Varying an antibody against a DprA winged helix domain

The surface this binder covers is largely helical, with neighbouring loops and strands, and it mixes aromatic and aliphatic side chains with charged ones. It belongs to a DprA winged helix domain-containing protein from Nitrospirota, and the binder is an antibody Fv. All structures here are computed, and each mutation's effect is inferred from those predictions rather than measured.

Target sequence: MTRHAAAKLLAIVQERRQIQLEELLSSLPELTWNQVFSLVDELSRRDVIHVQRRGFDYELRVASLPP

Starting binder: VH: EVQLVESGGGLVQPGGSLRLSCAASGFTFSRFAMNWVRQAPGKGLEWVGEISIPSRRYTTHYAESVKGRFTISRDDSKNSLYLQMNSLKTEDTAVYYCARLNNFGPYAEKYGDYNAPWGQGTTVTVSS VL: DIVMTQTPLSLSVTPGQPASISCKSSQSLYLELFGNFLNWVLQKPGQSPQRLIYEASNRDSGVPDRFSGSGSGTDFTLKISRVEAEDVGVYYCMQLHNPPTFGQGTKLEIK

The predicted pose of the binder on its target:
């Protein structure tokens, strides 16, 4: 589950280029909220995605190569 | 006032079936994942399972001890949560609670997820 | 599954004195972005459980300020600064990662 779920989550972030965390939650109905929070935290710690606080939500995007 | 009220408990023989209900009021039921938690006599709390919301396709998750035997469902038009218990064992004897166990983290204020409620419980006894 | 271990399992306290309950998890409950997925729940005699503390340290509405939660990662503490008679019951820590699990409970009594 973890590898498949992480791959699906990352694919959604890649396709959208940037996505709010609450919208990402809506796009992954097969996962609990806490499962999504855990995956996002893991991917962020591994520098696979970048996460930035925007008010009461978080904006996610794929970590990109330098320009 | 936020309330959860369980019903449907009773005495049943091993191998039997029983269906529990939980009536919710005082909050927007369809916004929250709902949980069943049980407590065997003189024992601690054990999570049984959860069911998600319509936008998350009502996905369910279960404790390993009940997987394949218990089914959680909900009817949002009736503000009701259900637990269908099949192939009951003496080990399933417990008080069963419905509860909101959501941890919305940064979204708690938006969804008003304070004082997450538990019901009063309904007793299931599985005995010959 | 994440195992939650509470100490002590039983606690007898003179009214007005402090109480402290420890909860340790077999894995870190800390998410760098989202904090600790740890709640404290009280079950008073003859009653259903009620949440006291969420995300390790935040009191629910209506919970007296003599209750405080602290800790992070694998080590968490619930403190009651001055125990009152109404505080009797069984206290559980609960982790909210998948699947949710509870500690064994700590029974608080007045002596």
């Amino acid at each position: 589950m973890t590898r498949h779920a992480a791959a699906k989550l990352l694919a959604i972030v890649q396709e959208r280029r940037q996505i709010q965390l609450e919208e990402l939650l809506s796009s992954l109905p097969e996962l609990t909220w806490n499962q999504v929070f855990s995956l996002v935290d893991e991917l962020s710690r591994r520098d696979v995605i970048h996460v930035q606080r925007r008010g009461f939500d978080y904006e996610l995007r794929v970590a990109s190569l330098p320009p | 006032e936020v309330q959860l009220v369980e019903s449907g408990g009773g005495l049943v023989q091993p191998g039997g079936s029983l269906r529990l209900s939980c009536a919710a009021s005082g909050f927007t039921f369809s916004r929250f994942a709902m949980n069943w938690v049980r407590q065997a006599p003189g024992k601690g709390l054990e999570w049984v399972g959860e069911i998600s919301i319509p936008s998350r396709r009502y996905t369910t998750h279960y404790a390993e001890s009940v997987k394949g035997r218990f089914t959680i469902s909900r009817d949002d038009s009736k503000n009701s949560l259900y637990l269908q218990m099949n192939s009951l064992k003496t080990e399933d004897t417990a008080v069963y609670y419905c509860a909101r166990l959501n941890n919305f983290g940064p979204y708690a204020e938006k969804y008003g997820d304070y004082n997450a409620p538990w019901g009063q419980g309904t007793t299931v006894t599985v005995s010959s | 599954d994440i195992v939650m271990t509470q100490t002590p399992l039983s606690l007898s306290v003179t009214p007005g004195q402090p109480a402290s309950i420890s909860c340790k998890s077999s894995q870190s409950l800390y998410l760098e972005l989202f904090g600790n997925f740890l709640n404290w729940v009280l079950q008073k005699p003859g009653q259903s459980p009620q949440r006291l503390i969420y995300e390790a340290s935040n009191r629910d509405s209506g919970v007296p300020d003599r209750f405080s939660g602290s800790g992070s990662g694998t080590d968490f503490t619930l403190k009651i600064s001055r125990v009152e008679a109404e505080d009797v019951g069984v206290y559980y820590c609960m982790q909210l990662h998948n699947p949710p699990t509870f500690g064994q409970g700590t029974k608080l009594e007045i002596k």

Binder residues carry H: for the heavy chain or L: for the light chain, and target residues have no prefix. Numbering is sequential along each chain, with no antibody scheme applied. Each variant is compared with the parent sequence, the best design up to that point.

Does S to D at position H:52 push predicted affinity up or down? Up. The serine, in CDR-H2, has no stable contact with the target, whereas the aspartate forms a hydrogen bond to W33. A carboxylate is a good acceptor for the ring NH of tryptophan, which probably explains the gain. H:D52 joins the parent sequence.

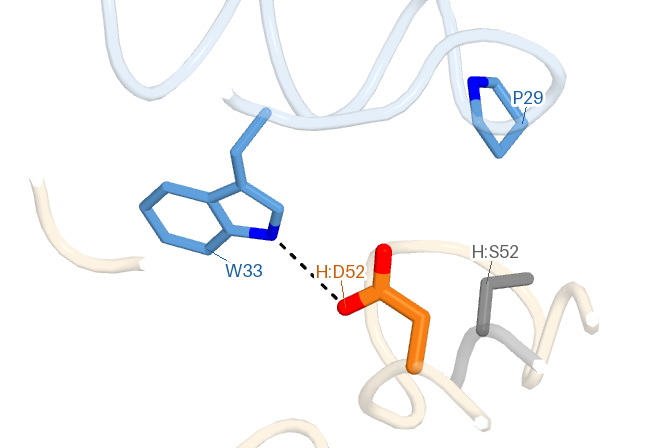
S to D at position H:52, with the old side chain in gray, the new one in orange, and target residues P29 and W33 in blue. These views use one predicted model apiece and draw its polar contacts as dashes; a bond that most other predictions lack is treated as absent in the text.

Would R to F at position H:56 strengthen the binder's grip? No, the modelled grip is far weaker. This CDR-H2 arginine hydrogen bonds to the backbone of L25, L28 and L31 while lying against L25, P29 and W33. Phenylalanine rests against P29, T32 and W33, but its ring has no donors for backbone oxygens, and the bond from H:T59 to P29 also disappears. Losing this network is the likely cost.

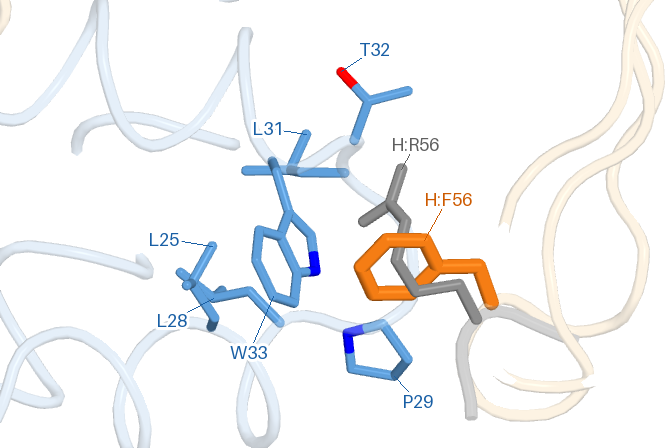
R to F at position H:56 near L25, L28, P29, L31, T32 and W33, with the old binder overlaid on the new pose.

Is D to K at position H:52 bad news for binding? Yes, predicted binding falls sharply. The hydrogen bond to W33 is gone, and lysine only grazes T32. Nearby, H:R56 loses contact with W33 and H:R57 with P29. Lysine cannot accept the tryptophan's hydrogen bond, and its positive charge may unsettle a loop that already carries these arginines.

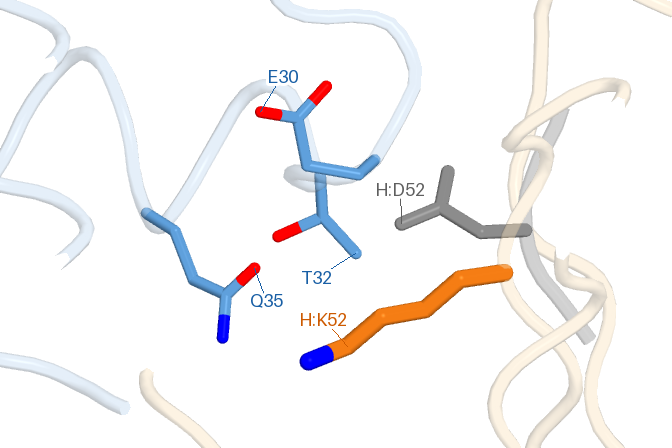
D to K at position H:52 near E30, T32 and Q35, with the old binder overlaid on the new pose.

Does the variant with E to R at position L:32 retain less affinity than the parent sequence? No, it is predicted to retain about the same. Either residue at this CDR-L1 position touches R45 and bonds to D41 through its own backbone. That bond needs no particular side chain, which may be why the charge reversal is tolerated. The glutamate stays.

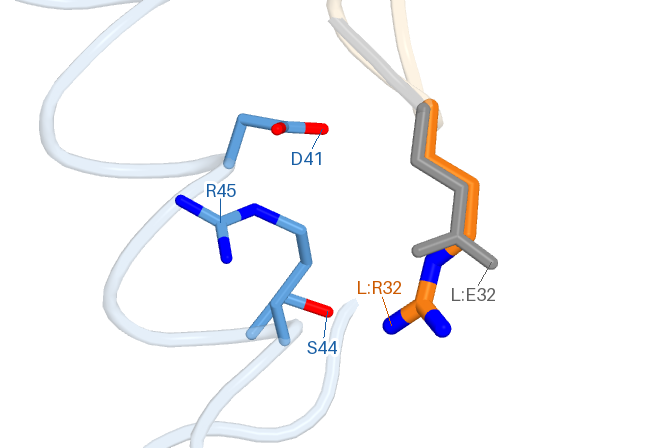
E to R at position L:32, with D41, S44 and R45.

How does predicted affinity change with R to Y at position H:57? It holds steady. Arginine and tyrosine both lean on P29 from CDR-H2, suggesting that this contact depends more on surface than on charge. The mutation is not carried forward.

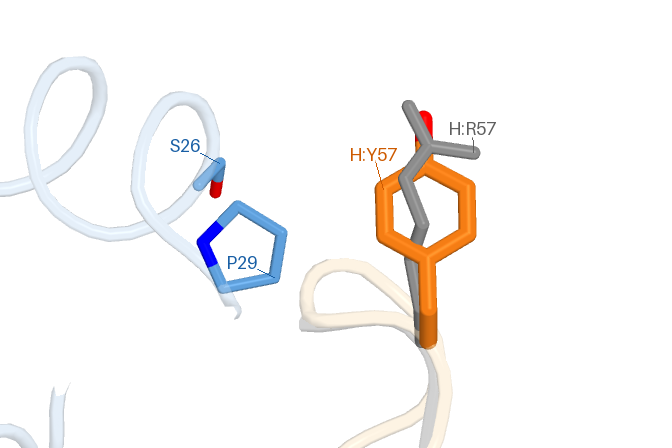
R to Y at position H:57, beside S26 and P29.

Which way does E to S at position H:50 move the computed affinity? Neither way, it seems. The CDR-H2 glutamate only brushes T32, and the shorter serine makes no lasting contact, so there is apparently little to lose. The parent sequence is unchanged.

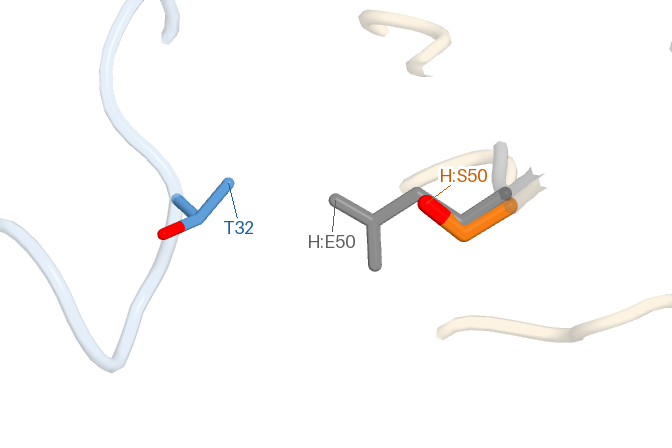
E to S at position H:50, with T32.

Would L to Y at position L:33 tighten the hold on the target? No, it loosens the predicted hold. This CDR-L1 leucine nestles among V40, D41, S44 and V51, and its backbone bonds to D41. Tyrosine keeps only V51 of these partners, adding contact with Y58 and a backbone hydrogen bond to it. Meanwhile L:E32 leaves R45 and sits near the like-charged D41. The larger ring seems to displace this stretch of the loop.

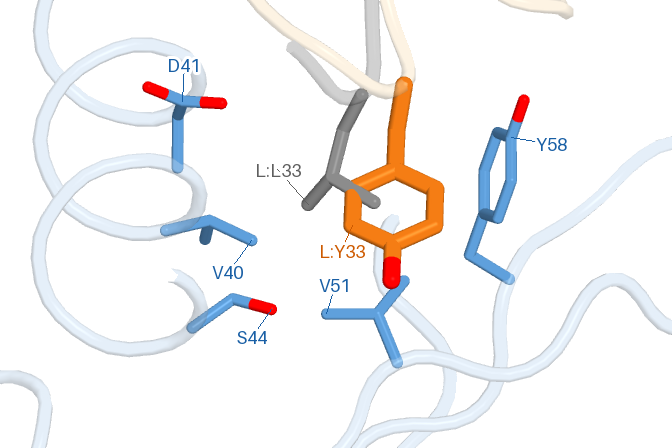
L to Y at position L:33, among V40, D41, S44, V51 and Y58.

Does E to N at position H:50 spell trouble for binding? No, it is predicted to neither help nor harm. Like serine, asparagine gives up the faint touch on T32 and adds no contact, so the negative charge looks dispensable. The glutamate remains in the parent sequence.

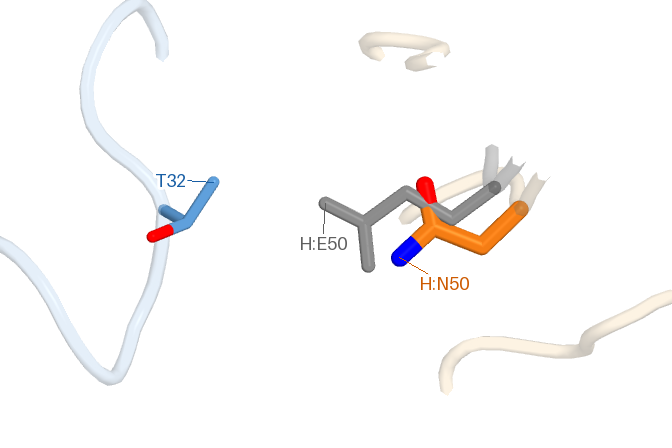
E to N at position H:50, with T32.

Does K to Y at position H:110 leave less affinity than the parent sequence has? No, the expected affinity is about equal. The CDR-H3 lysine forms a salt bridge with E22 and lies against F56, while tyrosine keeps only the F56 contact. Either the salt bridge is worth little or aromatic contact makes up for it. The lysine is retained.

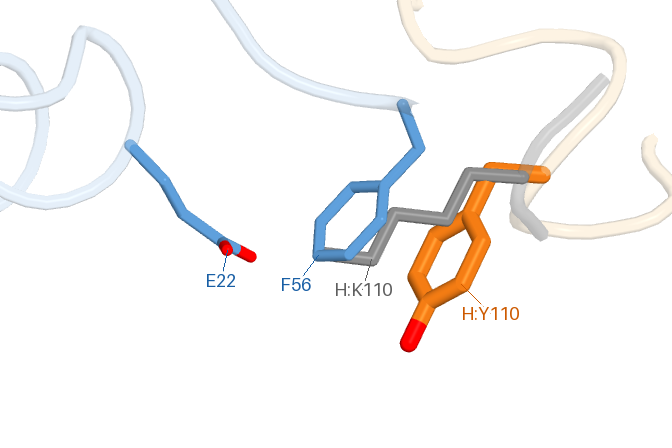
K to Y at position H:110, with E22 and F56.

What happens to predicted affinity with P to D at position L:99? It rises. Neither residue at this CDR-L3 position makes sustained contact with the target, and the neighbouring L:N98 loses its touch on T32, so the contacts do not explain the gain. Replacing a rigid proline may let the loop settle differently. L:D99 is carried forward alongside H:D52.

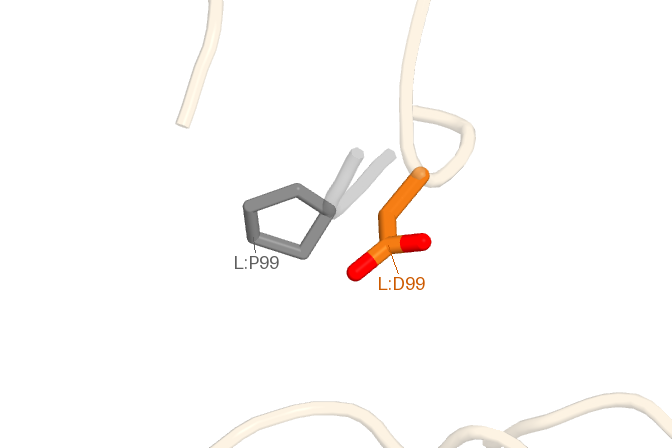
P to D at position L:99, with no target residue near enough to draw.

Does L to P at position L:31 send modelled affinity up or down? Down, by a wide margin. The CDR-L1 leucine spans F37, S38 and D41 on a target helix, but proline reaches only D41. The lost hydrophobic cover probably matters, and proline may also constrain the loop's backbone unfavorably.

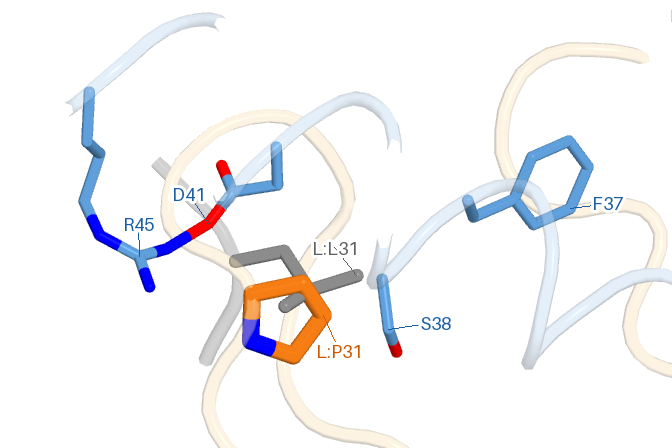
L to P at position L:31, facing F37, S38, D41 and R45.

Would G to R at position H:105 strengthen binding? Yes, predicted binding is stronger. Neither glycine nor arginine has a stable target contact, but their CDR-H3 neighbours change partners: H:F104 gains L21, while H:Y107 lets go of L25 and F37. The benefit may be indirect, perhaps because replacing a flexible glycine steadies the loop. H:R105 enters the parent sequence.

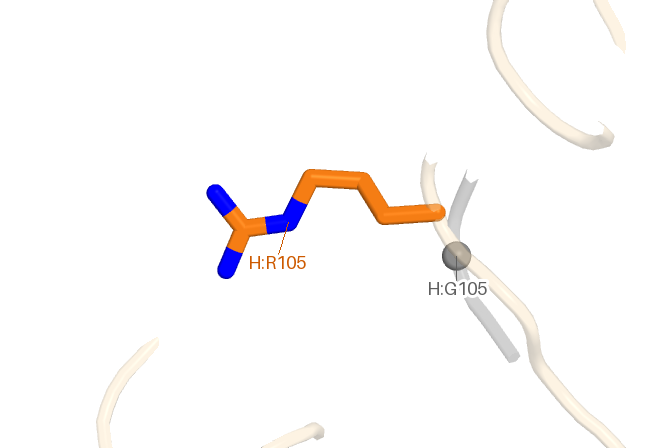
G to R at position H:105, with no target residue near enough to draw.

Is K to D at position H:110 bad news for predicted binding? Yes, it is. Aspartate still touches F56 but cannot form the salt bridge with E22. Since tyrosine gives up that bridge without penalty in an earlier parent sequence, its loss alone is an unlikely explanation. More plausibly, a short acidic side chain is repelled by E22 and offers F56 less surface.

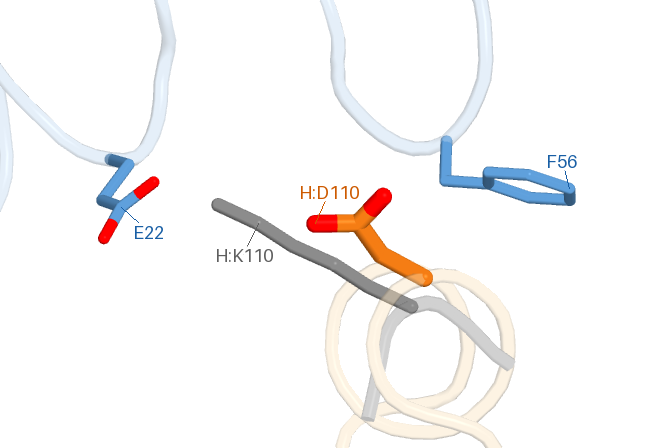
K to D at position H:110, with E22 and F56.

Does the variant with Y to I at position H:111 keep less affinity than the parent sequence? Yes, it is computed to keep less. The CDR-H3 tyrosine makes only glancing contact with E22, and isoleucine has no consistent partner. So small a change hardly explains the drop, though the ring may help support the loop.

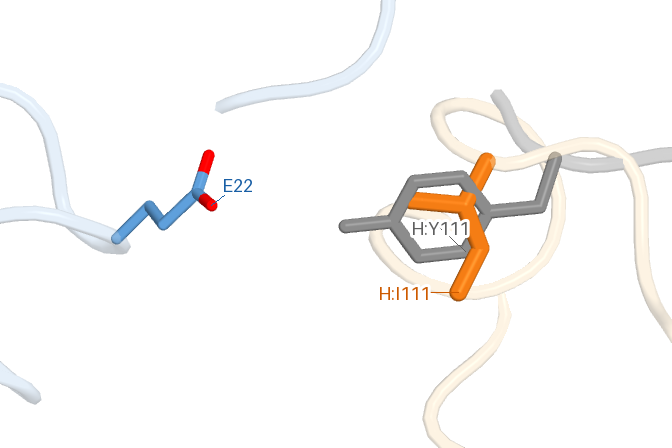
Y to I at position H:111, with E22.

How does predicted affinity respond to R to W at position H:56? It falls steeply. Tryptophan lies against L25, S26 and W33 but makes none of arginine's hydrogen bonds to the target backbone. Elsewhere, H:F104 parts from L21 and L:F37 from N34. As with phenylalanine, aromatic bulk appears to be no substitute for arginine's array of donors.

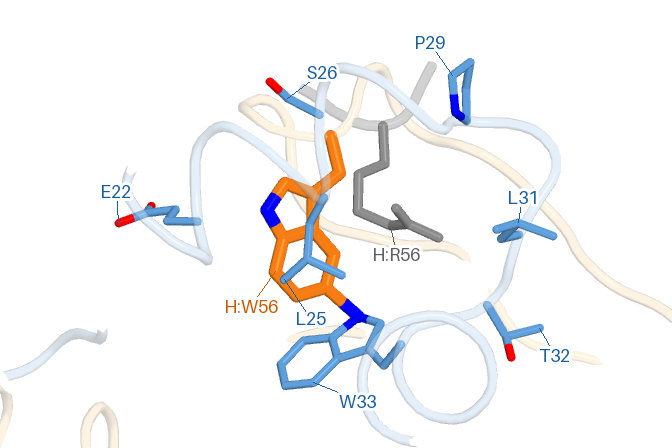
R to W at position H:56, with E22, L25, S26, P29, L31, T32 and W33.

Does Y to L at position H:107 raise or lower the expected affinity? Neither, it seems. This CDR-H3 tyrosine hydrogen bonds to D57 and the backbone of E22, and it touches both of them as well as W33. Leucine keeps only W33, suggesting that the hydrogen bonds add little overall, perhaps because water can satisfy the same groups. The tyrosine stays.

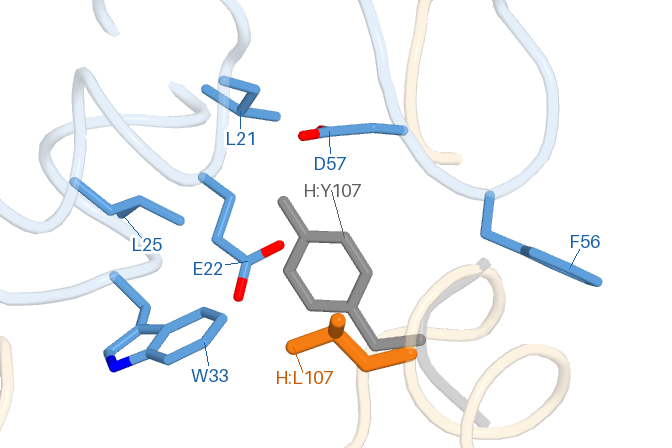
Y to L at position H:107, with L21, E22, L25, W33, F56 and D57.

The best design of the series combines S to D at position H:52, P to D at position L:99 and G to R at position H:105. Its predicted binding is far better than that of the start, and its interface is modelled with confidence.

Final binder: VH: EVQLVESGGGLVQPGGSLRLSCAASGFTFSRFAMNWVRQAPGKGLEWVGEIDIPSRRYTTHYAESVKGRFTISRDDSKNSLYLQMNSLKTEDTAVYYCARLNNFRPYAEKYGDYNAPWGQGTTVTVSS VL: DIVMTQTPLSLSVTPGQPASISCKSSQSLYLELFGNFLNWVLQKPGQSPQRLIYEASNRDSGVPDRFSGSGSGTDFTLKISRVEAEDVGVYYCMQLHNDPTFGQGTKLEIK

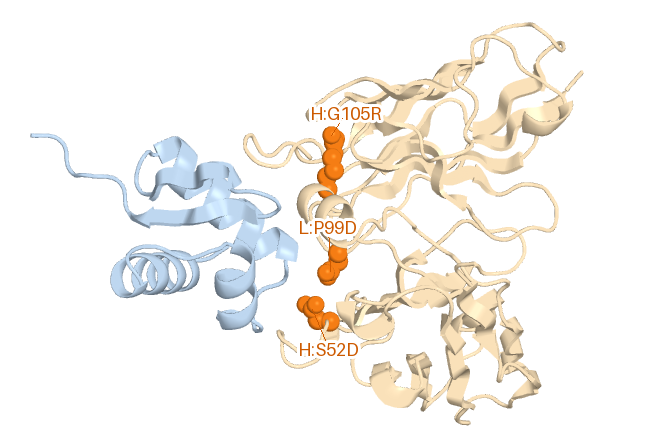
The whole final complex, with the target in pale blue, the binder in pale orange and the side chains that differ from the start as orange spheres.

Against this target, the predictions favor specific polar contacts from CDR-H2: arginine at H:56 to bond with the backbone of L25, L28 and L31, and aspartate at H:52 to bond with W33. In CDR-L1 they favor leucines at H:'s partner positions L:31 and L:33, covering the helix around F37, V40 and D41. They also prefer aspartate at L:99, arginine at H:105 and tyrosine at H:111, although these have little or no direct contact. H:F104 and L:F34 cover L21, F37 and Y58, but no variant tests them.

The predictions tolerate the substitutions tried at H:50, H:57, H:107 and L:32, and either lysine or tyrosine at H:110. They argue against aromatic rings at H:56, lysine at H:52, proline at L:31, tyrosine at L:33, isoleucine at H:111 and an acidic side chain facing E22 from H:110.